A nanobody against a Sphingomonas glyoxalase

The surface covered by the binder was a patch of β-strands and adjoining loops on a glyoxalase from Sphingomonas sp. Leaf22. It presented a tryptophan and two phenylalanines, a short run of alanines, and a scattering of arginines and aspartates. The binder was a nanobody of 112 residues, and both chains are numbered here sequentially, without an antibody numbering scheme. All structures and binding outcomes were computed, and none was checked by experiment.

Target sequence: MLSHVTVGVNDVEQARRFYGPILDVLGLKPRFADAAWAGWQPPAGDRPLFIVTRPFDGGEAAVGNGQMIALLADKRATVDRCHALAMQLGGTDAGQPGVRPHYHPDYYGAYFRDPDGNKLCVCCHLPE

Starting nanobody: EVQLVESGGGLVQAGGSLRLSCVASGIDVDINGLAWYRQPPGNERDWVATIYGGNLVYADSVKGRFTVSRDNAKNTLYLQMNSLEPEDTATYYCWDPLNGIWGQGTLVTVSS

Folding the sequences together gives this model.
């Protein structure tokens, strides 16, 4: 079980402007925010948290090769909305919303990078 | 299991100084990110300052007047408040965002 995930960012306020609307569509609620980090929690329950943070050592954030966080959506329209928001809010496309049958027949996912280059996925596994 | 206990609040004249303490248990203040918040009467809680590893950040309203420090041996976070103004009147809280734990708060009243 995940307690939390962290995404390294260099400007927390910029990251909040990017992630806030996207995570809101996914039903996550703000838990804390300041100039060093910001976190969102599930609509019910305490964990897991999604956290954007300056690195613990105070240095610059760097993207790890092969790192990606995939967030669950309840329906395909939510996947589309999150990707569209990511494009509007300064993200970079890393895979348009669509079915990817080699994963399984119902997989519908979209991929994007945040302004610091961190790769994200929003996906739905339910048939439609 | 995680506890935060604030102390050091009181009545102080404008221009004065006060040091608040937050004694932590169940976490290490040198590793865990902790913050000071304050709640002015009739208002929402406002962020004041955060210490998190090599990150030490302050709200614009307190920069240059407030200083956060810690004493790892006593597992205690401090807020040194200088040049206090009546607008600094609030209940001050210690906050552990990762565990979702607030202290009970300590009242600071700055008289004009």
């Amino acid at each position: 079980m995940l307690s939390h995930v962290t995404v390294g960012v260099n400007d927390v306020e910029q990251a909040r402007r990017f992630y806030g609307p996207i995570l809101d569509v996914l039903g996550l609620k703000p838990r804390f925010a300041d100039a060093a980090w910001a976190g969102w929690q599930p609509p019910a329950g305490d964990r897991p948290l999604f956290i954007v943070t300056r690195p613990f050592d105070g240095g610059e954030a760097a993207v790890g090769n092969g790192q990606m966080i995939a967030l669950l959506a309840d329906k395909r329209a939510t996947v589309d909305r999150c990707h569209a928001l990511a494009m509007q809010l300064g993200g970079t496309d890393a895979g348009q919303p669509g079915v990817r049958p080699h994963y399984h027949p119902d997989y519908y996912g979209a991929y994007f990078r945040d302004p610091d280059g961190n790769k994200l996925c929003v996906c739905c596994h339910l048939p439609e | 299991e995680v506890q935060l206990v604030e102390s050091g609040g009181g009545l102080v004249q404008a221009g004065g100084s006060l040091r608040l303490s937050c004694v932590a248990s169940g976490i290490d203040v040198d590793i865990n990110g902790l913050a000071w918040y304050r709640q002015p009467p009739g208002n929402e809680r406002d962020w004041v300052a955060t210490i998190y590893g090599g990150n030490l950040v302050y709200a614009d309203s307190v920069k240059g007047r407030f200083t956060v420090s810690r004493d790892n041996a006593k597992n205690t976070l401090y807020l040194q408040m200088n040049s206090l103004e009546p607008e600094d009147t609030a209940t001050y809280y210690c906050w552990d965002p990762l565990n979702g734990i607030w202290g009970q708060g300590t009242l600071v009243t700055v008289s004009s």

In the starting model, the nanobody's CDR2 laid Tyr52 against target Trp37 and Phe56, while its Thr50, Val57 and framework Trp47 covered target Asp34 and Ala35. In CDR3, the backbone of Pro97 and Leu98 formed hydrogen bonds to target Arg31, with Leu98 also reaching target Arg47. Each round applied edits to the baseline, meaning the best design up to that point.

Round 1 changed tyrosine 52 to glutamine, asparagine 55 to leucine, proline 97 to arginine and asparagine 99 to glycine. Predicted binding was far weaker, and the baseline stood. The edits removed two rings that had rested on the target's aromatic residues, along with the side chain that hydrogen-bonded to target Arg54 and Pro55. The variant could not be placed reliably, and no single edit could be blamed.

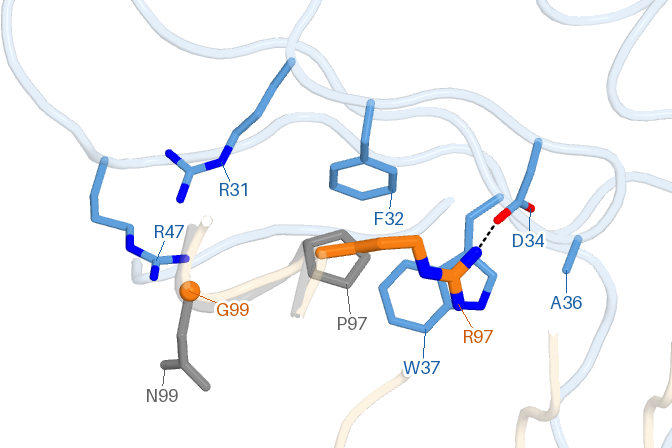
Proline 97 to arginine and asparagine 99 to glycine, with old side chains gray, new ones orange, and target residues including Arg31, Phe32 and Trp37 blue. Throughout, dashed lines are the polar contacts of just the one model drawn; the text goes by what most predictions agree on, which may be fewer bonds.

Round 2 changed glycine 33 to methionine, glycine 53 to phenylalanine, and both leucine 98 and asparagine 99 to aspartate, giving a far poorer predicted binder. The glycines, in CDR1 and CDR2, had grazed target Trp37 and Phe56, and Leu98 had leaned on target His4. Crowding or lost nonpolar contact may have mattered, but the new binding geometry was uncertain.

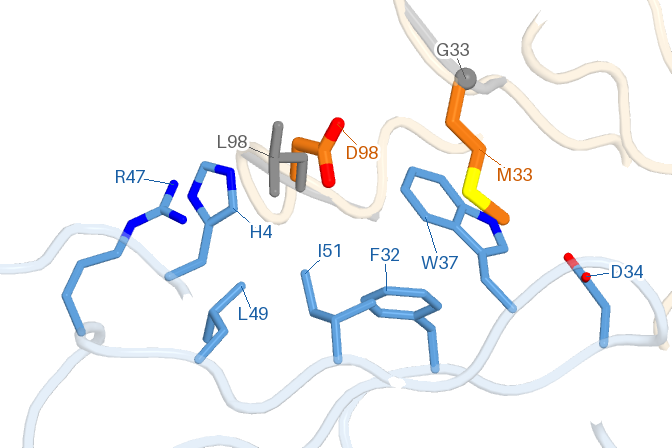
Leucine 98 to aspartate and glycine 33 to methionine, overlaid on the earlier pose near target His4 and Trp37.

In round 3, aspartate 30 to valine and leucine 98 to tryptophan weakened predicted binding. The binder's Asp30 had made no consistent contact, so the bulky indole replacing leucine beside target His4 was the likelier cause. Without a dependable model of the complex, that remained a guess.

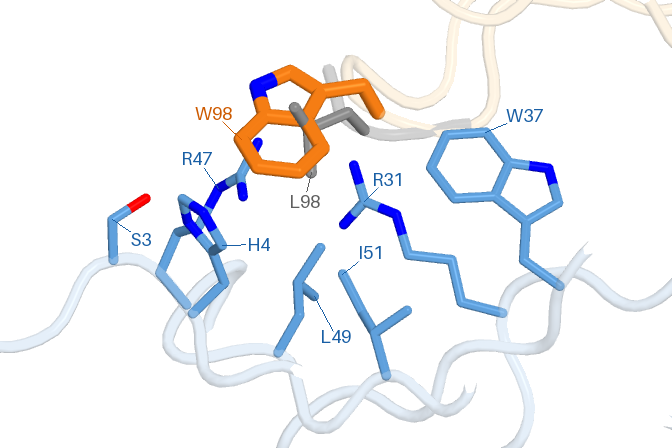
Leucine 98 to tryptophan near target His4, Arg31 and Trp37.

Round 4 tried asparagine 55 to aspartate alone, and the result was a poorer predicted binder. This CDR2 asparagine had hydrogen-bonded to target Arg54 and the backbone of target Pro55. Aspartate offers a charge complementary to arginine but cannot donate a hydrogen bond. Its own contacts could not be established, and the starting design remained the baseline.

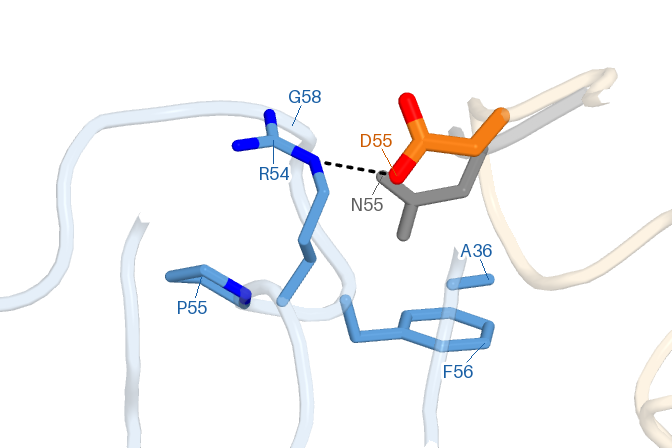
Asparagine 55 to aspartate beside target Arg54 and Pro55.

Round 5 changed tyrosine 52 to arginine, which strengthened predicted binding and became the baseline. The arginine preserved the packing against target Trp37 and Phe56 and added a hydrogen bond to target Thr53. Its long stem and flat guanidinium group can lie along aromatic rings while donating hydrogen bonds, which probably suited this partly polar site.

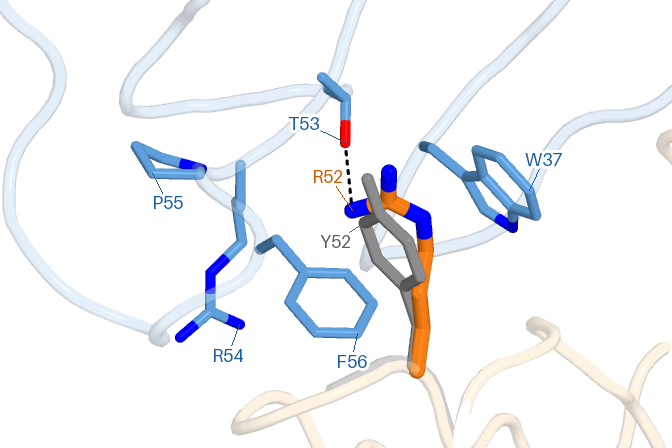
Tyrosine 52 to arginine among target Trp37, Thr53 and Phe56.

Round 6 combined glycine 54 to lysine, asparagine 55 to valine, asparagine 99 to glycine and glycine 100 to arginine. This was a better predicted binder, and all four edits were carried forward. In CDR2, Lys54 kept the backbone hydrogen bond with target Phe56 and added packing against target Asp57, while Val55 traded the asparagine's hydrogen bonds for a seat against target Ala36 and Arg54.

In CDR3, Gly99 made little contact, but Arg100 formed a salt bridge with target Asp46 and lay against target Arg31 despite their like charges. Elsewhere the binder gained packing on target Ala36 and Trp37, and lost contacts with His4, Phe32 and the Ala33 backbone. The credit could not be divided among the edits.

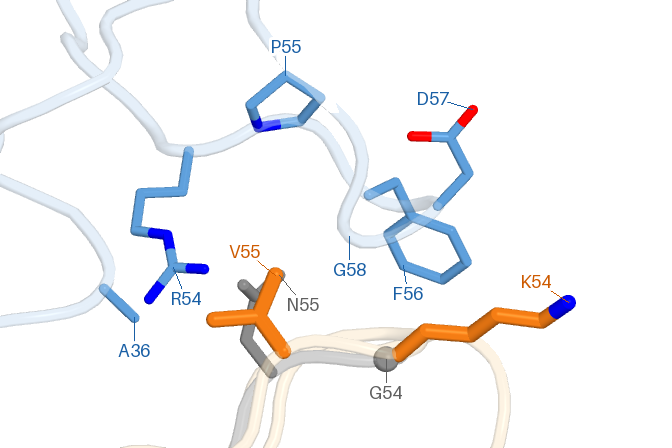
Asparagine 55 to valine and glycine 54 to lysine near target Ala36, Arg54 and Asp57.

Round 7 changed arginine 52 to tryptophan, and predicted binding was much weaker. The indole retained hydrogen bonds to target Thr53 and the Arg54 backbone and still met Phe56, but packing against target Trp37 and Thr53 disappeared. Both tyrosine and arginine had reached Trp37, suggesting that this contact mattered. Arg52 stayed in the baseline.

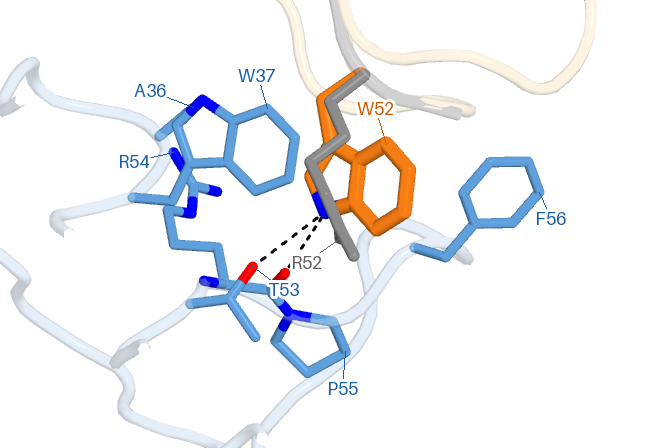
Arginine 52 to tryptophan among target Trp37, Thr53 and Phe56.

In round 8, valine 55 to glutamate made a poorer predicted binder. The glutamate formed a salt bridge with target Arg54, and binder Trp47 gained a hydrogen bond to target Asp34, but the valine's contact with target Ala36 was lost. The ion pair perhaps failed to repay that loss and the cost of stripping water from a carboxylate.

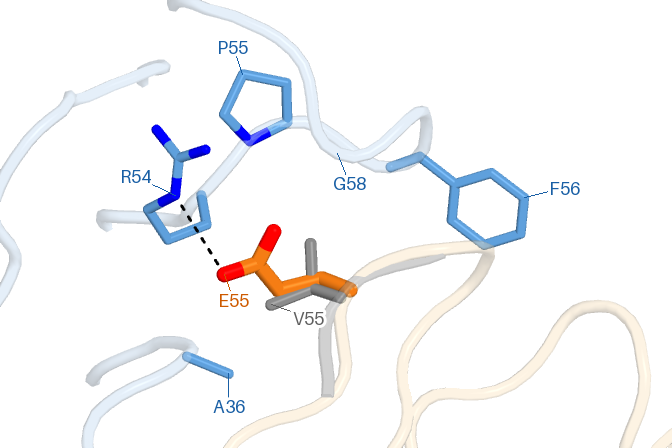
Valine 55 to glutamate beside target Ala36 and Arg54.

Round 9 paired asparagine 32 to aspartate with leucine 98 to isoleucine. Predicted binding was stronger, and both entered the baseline. Ile98 kept the backbone hydrogen bonds to target Arg31 and Arg47 and the contact with Trp37, but packed against target His4 in place of Phe32. In CDR1, Asp32 only brushed target Trp37 and Phe56, where asparagine had made no lasting contact. Binder Trp47 also gained a hydrogen bond to target Asp34. A better fit for the branched isoleucine was plausible, though neither edit was tested alone.

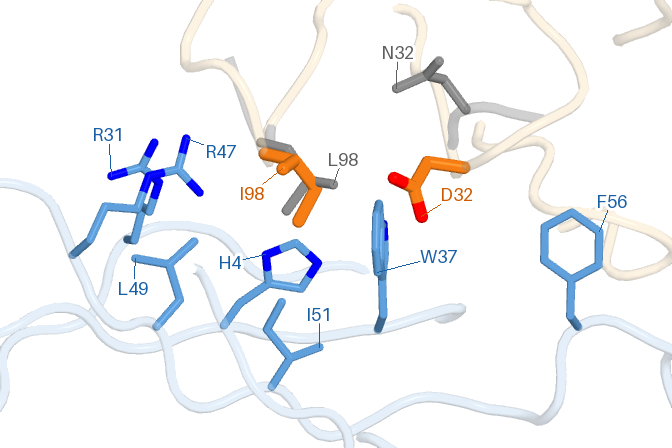
Leucine 98 to isoleucine and asparagine 32 to aspartate near target His4, Trp37 and Phe56.

Round 10 changed isoleucine 31 to valine and arginine 100 to aspartate, weakening predicted binding. Either side chain at binder position 31 merely grazed target Phe56. Asp100, however, lost the salt bridge to target Asp46 and most contact with target Arg31. An acid might have been expected to pair with that arginine, but no such pair formed.

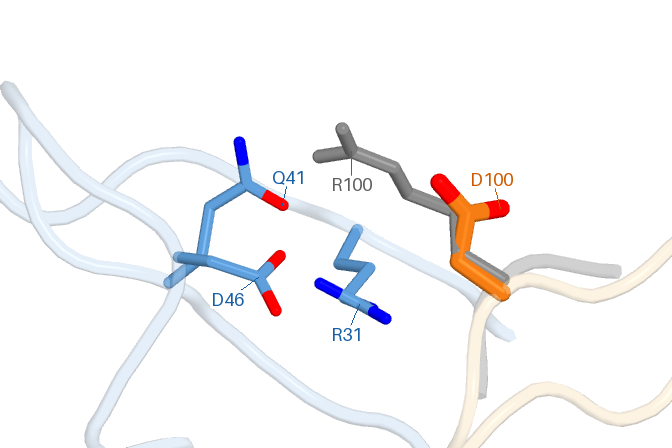
Arginine 100 to aspartate near target Arg31, Gln41 and Asp46.

In round 11, proline 97 to methionine produced a far poorer predicted binder. Methionine still lay against target Phe32 and Trp37, but the backbone hydrogen bond to target Arg31 was gone. Proline restricts its own backbone, so it probably held CDR3 in a shape that a flexible hydrophobic residue could not maintain.

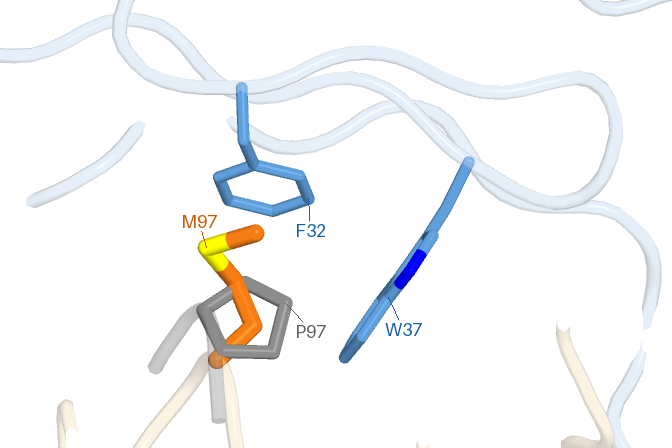
Proline 97 to methionine beside target Phe32 and Trp37.

Round 12 took proline 97 to lysine and arginine 100 to leucine, and predicted binding weakened sharply. Lys97 kept the aromatic contacts and found a salt bridge with target Asp34, yet it too lost the backbone bond to target Arg31. Leu100 touched target Arg31 and Asp46 but could form no ion pair. The new salt bridge apparently did not offset these losses.

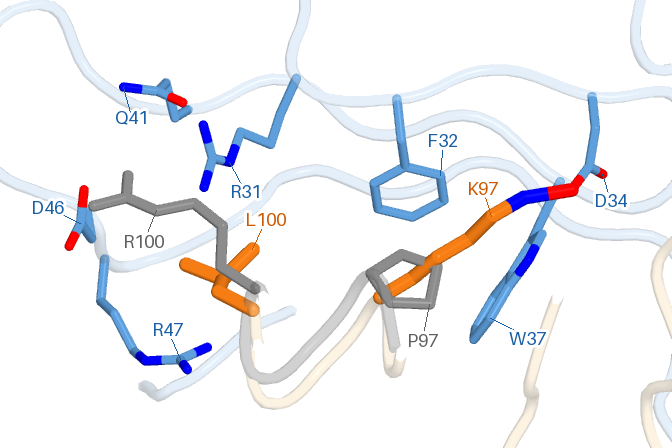
Proline 97 to lysine and arginine 100 to leucine near target Arg31, Asp34 and Asp46.

Round 13 tried isoleucine 31 to valine by itself. Predicted binding was essentially unchanged, and the baseline kept isoleucine. Contact with target Phe56 remained marginal, and extra contacts from binder Arg52 to target Thr53 and Arg54 brought no evident benefit. This pointed to arginine 100 to aspartate as the costly edit in round 10.

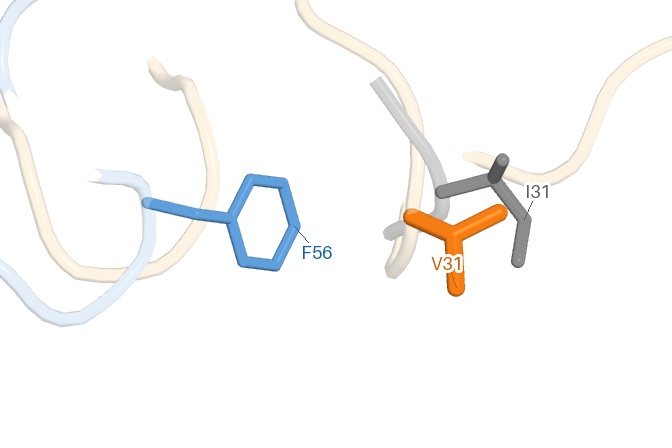
Isoleucine 31 to valine beside target Phe56.

Round 14 combined valine 57 to phenylalanine with isoleucine 98 to leucine, yielding a much poorer predicted binder. In CDR2, Phe57 kept the contacts with target Ala35 and Ala36 and extended to Arg54, while binder Leu98 shifted from target His4 back to Phe32. The ring may have been too large against the alanines, but its effect could not be separated from the reversal at position 98.

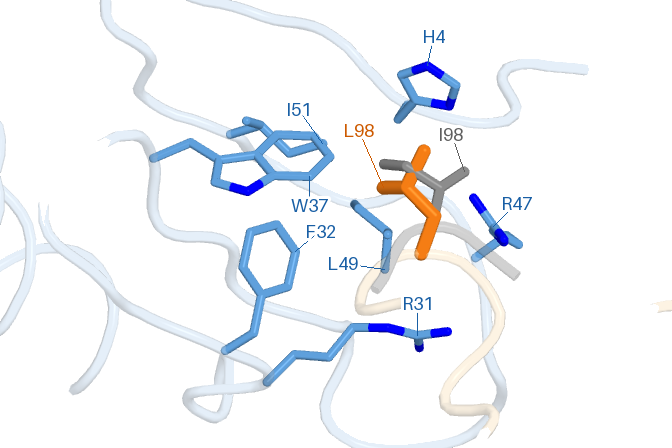
Isoleucine 98 to leucine among target His4, Phe32 and Trp37.

Round 15 changed aspartate 32 to asparagine, valine 55 to asparagine, isoleucine 98 to leucine and arginine 100 to asparagine. Predicted binding was weaker. The first three edits restored starting residues, and Asn55 regained its hydrogen bonds to target Arg54 and Pro55. In exchange, the binder gave up packing on target Ala36, the contact from position 98 to Trp37, a hydrogen bond to Asp34 and the salt bridge to Asp46. Any of these could have contributed.

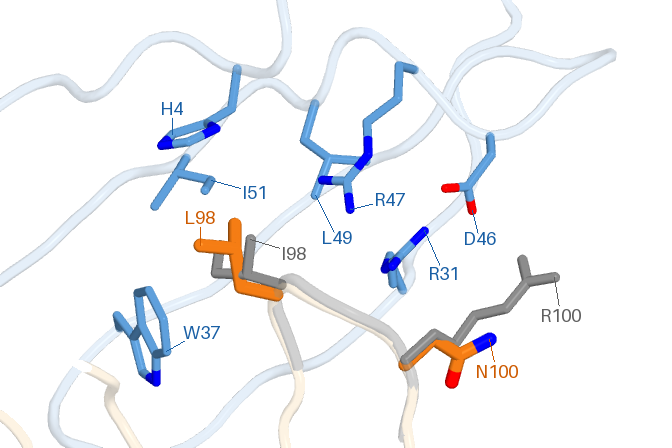
Isoleucine 98 to leucine and arginine 100 to asparagine near target His4, Arg31 and Asp46.

In round 16, valine 55 to tyrosine left predicted binding far weaker. Tyrosine met target Ala36 and Arg54 as valine had, although binder Trp47 lost its hydrogen bond to target Asp34. The larger ring may have nudged the binder out of position, but the contacts did not explain so large a drop.

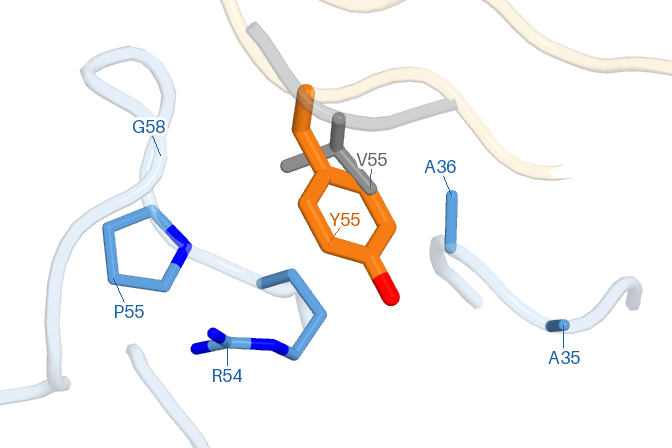
Valine 55 to tyrosine beside target Ala36 and Arg54.

Round 17 changed isoleucine 31 to leucine and valine 55 to alanine, and the variant was a far poorer predicted binder. Leu31 stayed at the fringe of target Phe56. Ala55 no longer reached target Ala36 or Arg54 and only skimmed Pro55 and Phe56, making the shortened side chain the more likely cause.

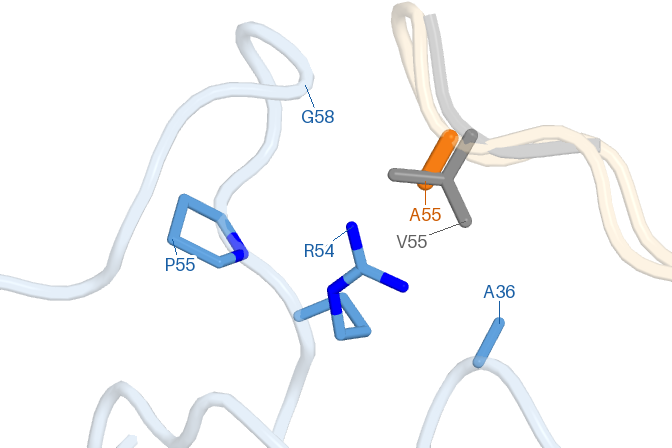
Valine 55 to alanine near target Ala36, Arg54 and Pro55.

Round 18 took isoleucine 98 to arginine and arginine 100 to glycine, which greatly weakened predicted binding. Arg98 retained the backbone hydrogen bonds and contact with target His4, but left target Trp37 for Ile51. Gly100 could not bridge to target Asp46, and binder Trp47 lost its bond to target Asp34. A new backbone bond from binder Gly99 to target Arg31 was apparently too little compensation.

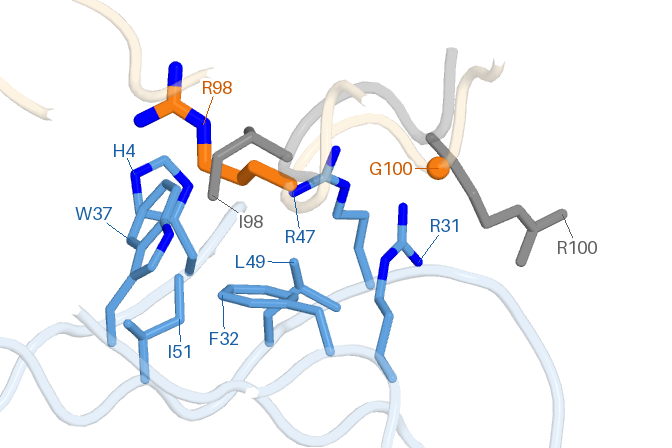
Isoleucine 98 to arginine and arginine 100 to glycine near target His4, Arg31, Trp37 and Ile51.

In round 19, valine 57 to leucine gave a poorer predicted binder, and the baseline held. Leucine still covered target Ala35 and Ala36, but the binder's nearby Val55 lost its own contact with Ala36. Despite added packing on target Thr53 and Phe32 elsewhere, one extra carbon seemed enough to disturb how the two side chains shared this surface.

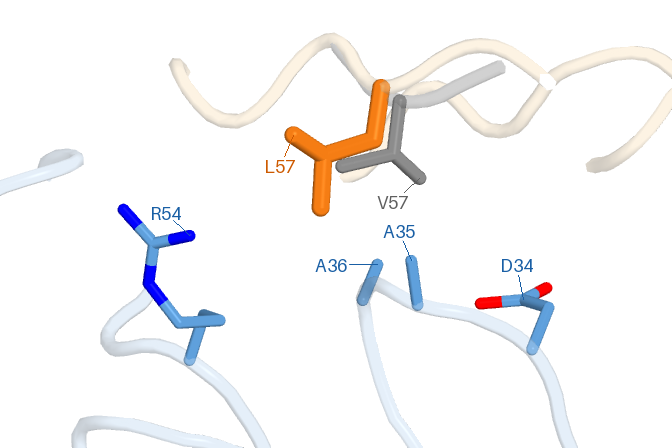
Valine 57 to leucine beside target Ala35 and Ala36.

The best design overall was the baseline established in round 9, a far better predicted binder than the starting nanobody. Its altered residues were Asp32, Arg52, Lys54, Val55, Ile98, Gly99 and Arg100.

Final nanobody: EVQLVESGGGLVQAGGSLRLSCVASGIDVDIDGLAWYRQPPGNERDWVATIRGKVLVYADSVKGRFTVSRDNAKNTLYLQMNSLEPEDTATYYCWDPIGRIWGQGTLVTVSS

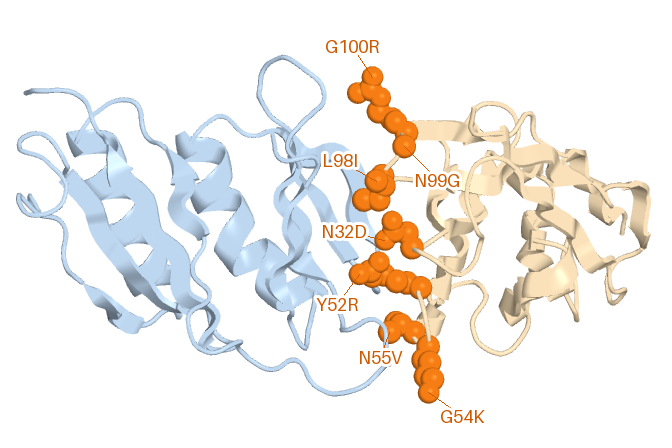
The whole final complex, with the target pale blue, the binder pale orange and side chains that differ from the start as orange spheres.

Taken together, the predictions favored a binder that approached target Trp37 from both CDR2 and CDR3. In CDR2, arginine at position 52 was the clearest preference, combining aromatic packing with a hydrogen bond to target Thr53. Compact valines at binder positions 55 and 57 suited the surface around target Ala36. Binder Trp47 and Thr50 held target Asp34 but were never varied, and Asp32, Lys54 and Gly99 arrived only alongside other edits, so their individual worth was unknown.

In CDR3, the models favored proline at 97 and a branched nonpolar residue at 98, probably isoleucine, which together presented their backbone to target Arg31 and Arg47. They also favored arginine at 100, within reach of target Asp46. The things to avoid, on these predictions, were replacing that proline, removing the positive charge at 100, placing tryptophan at 52, enlarging 57, and making 55 acidic, bulky or probably very small. A new salt bridge did not improve predicted binding when existing packing or a backbone hydrogen bond at the same position was lost with it.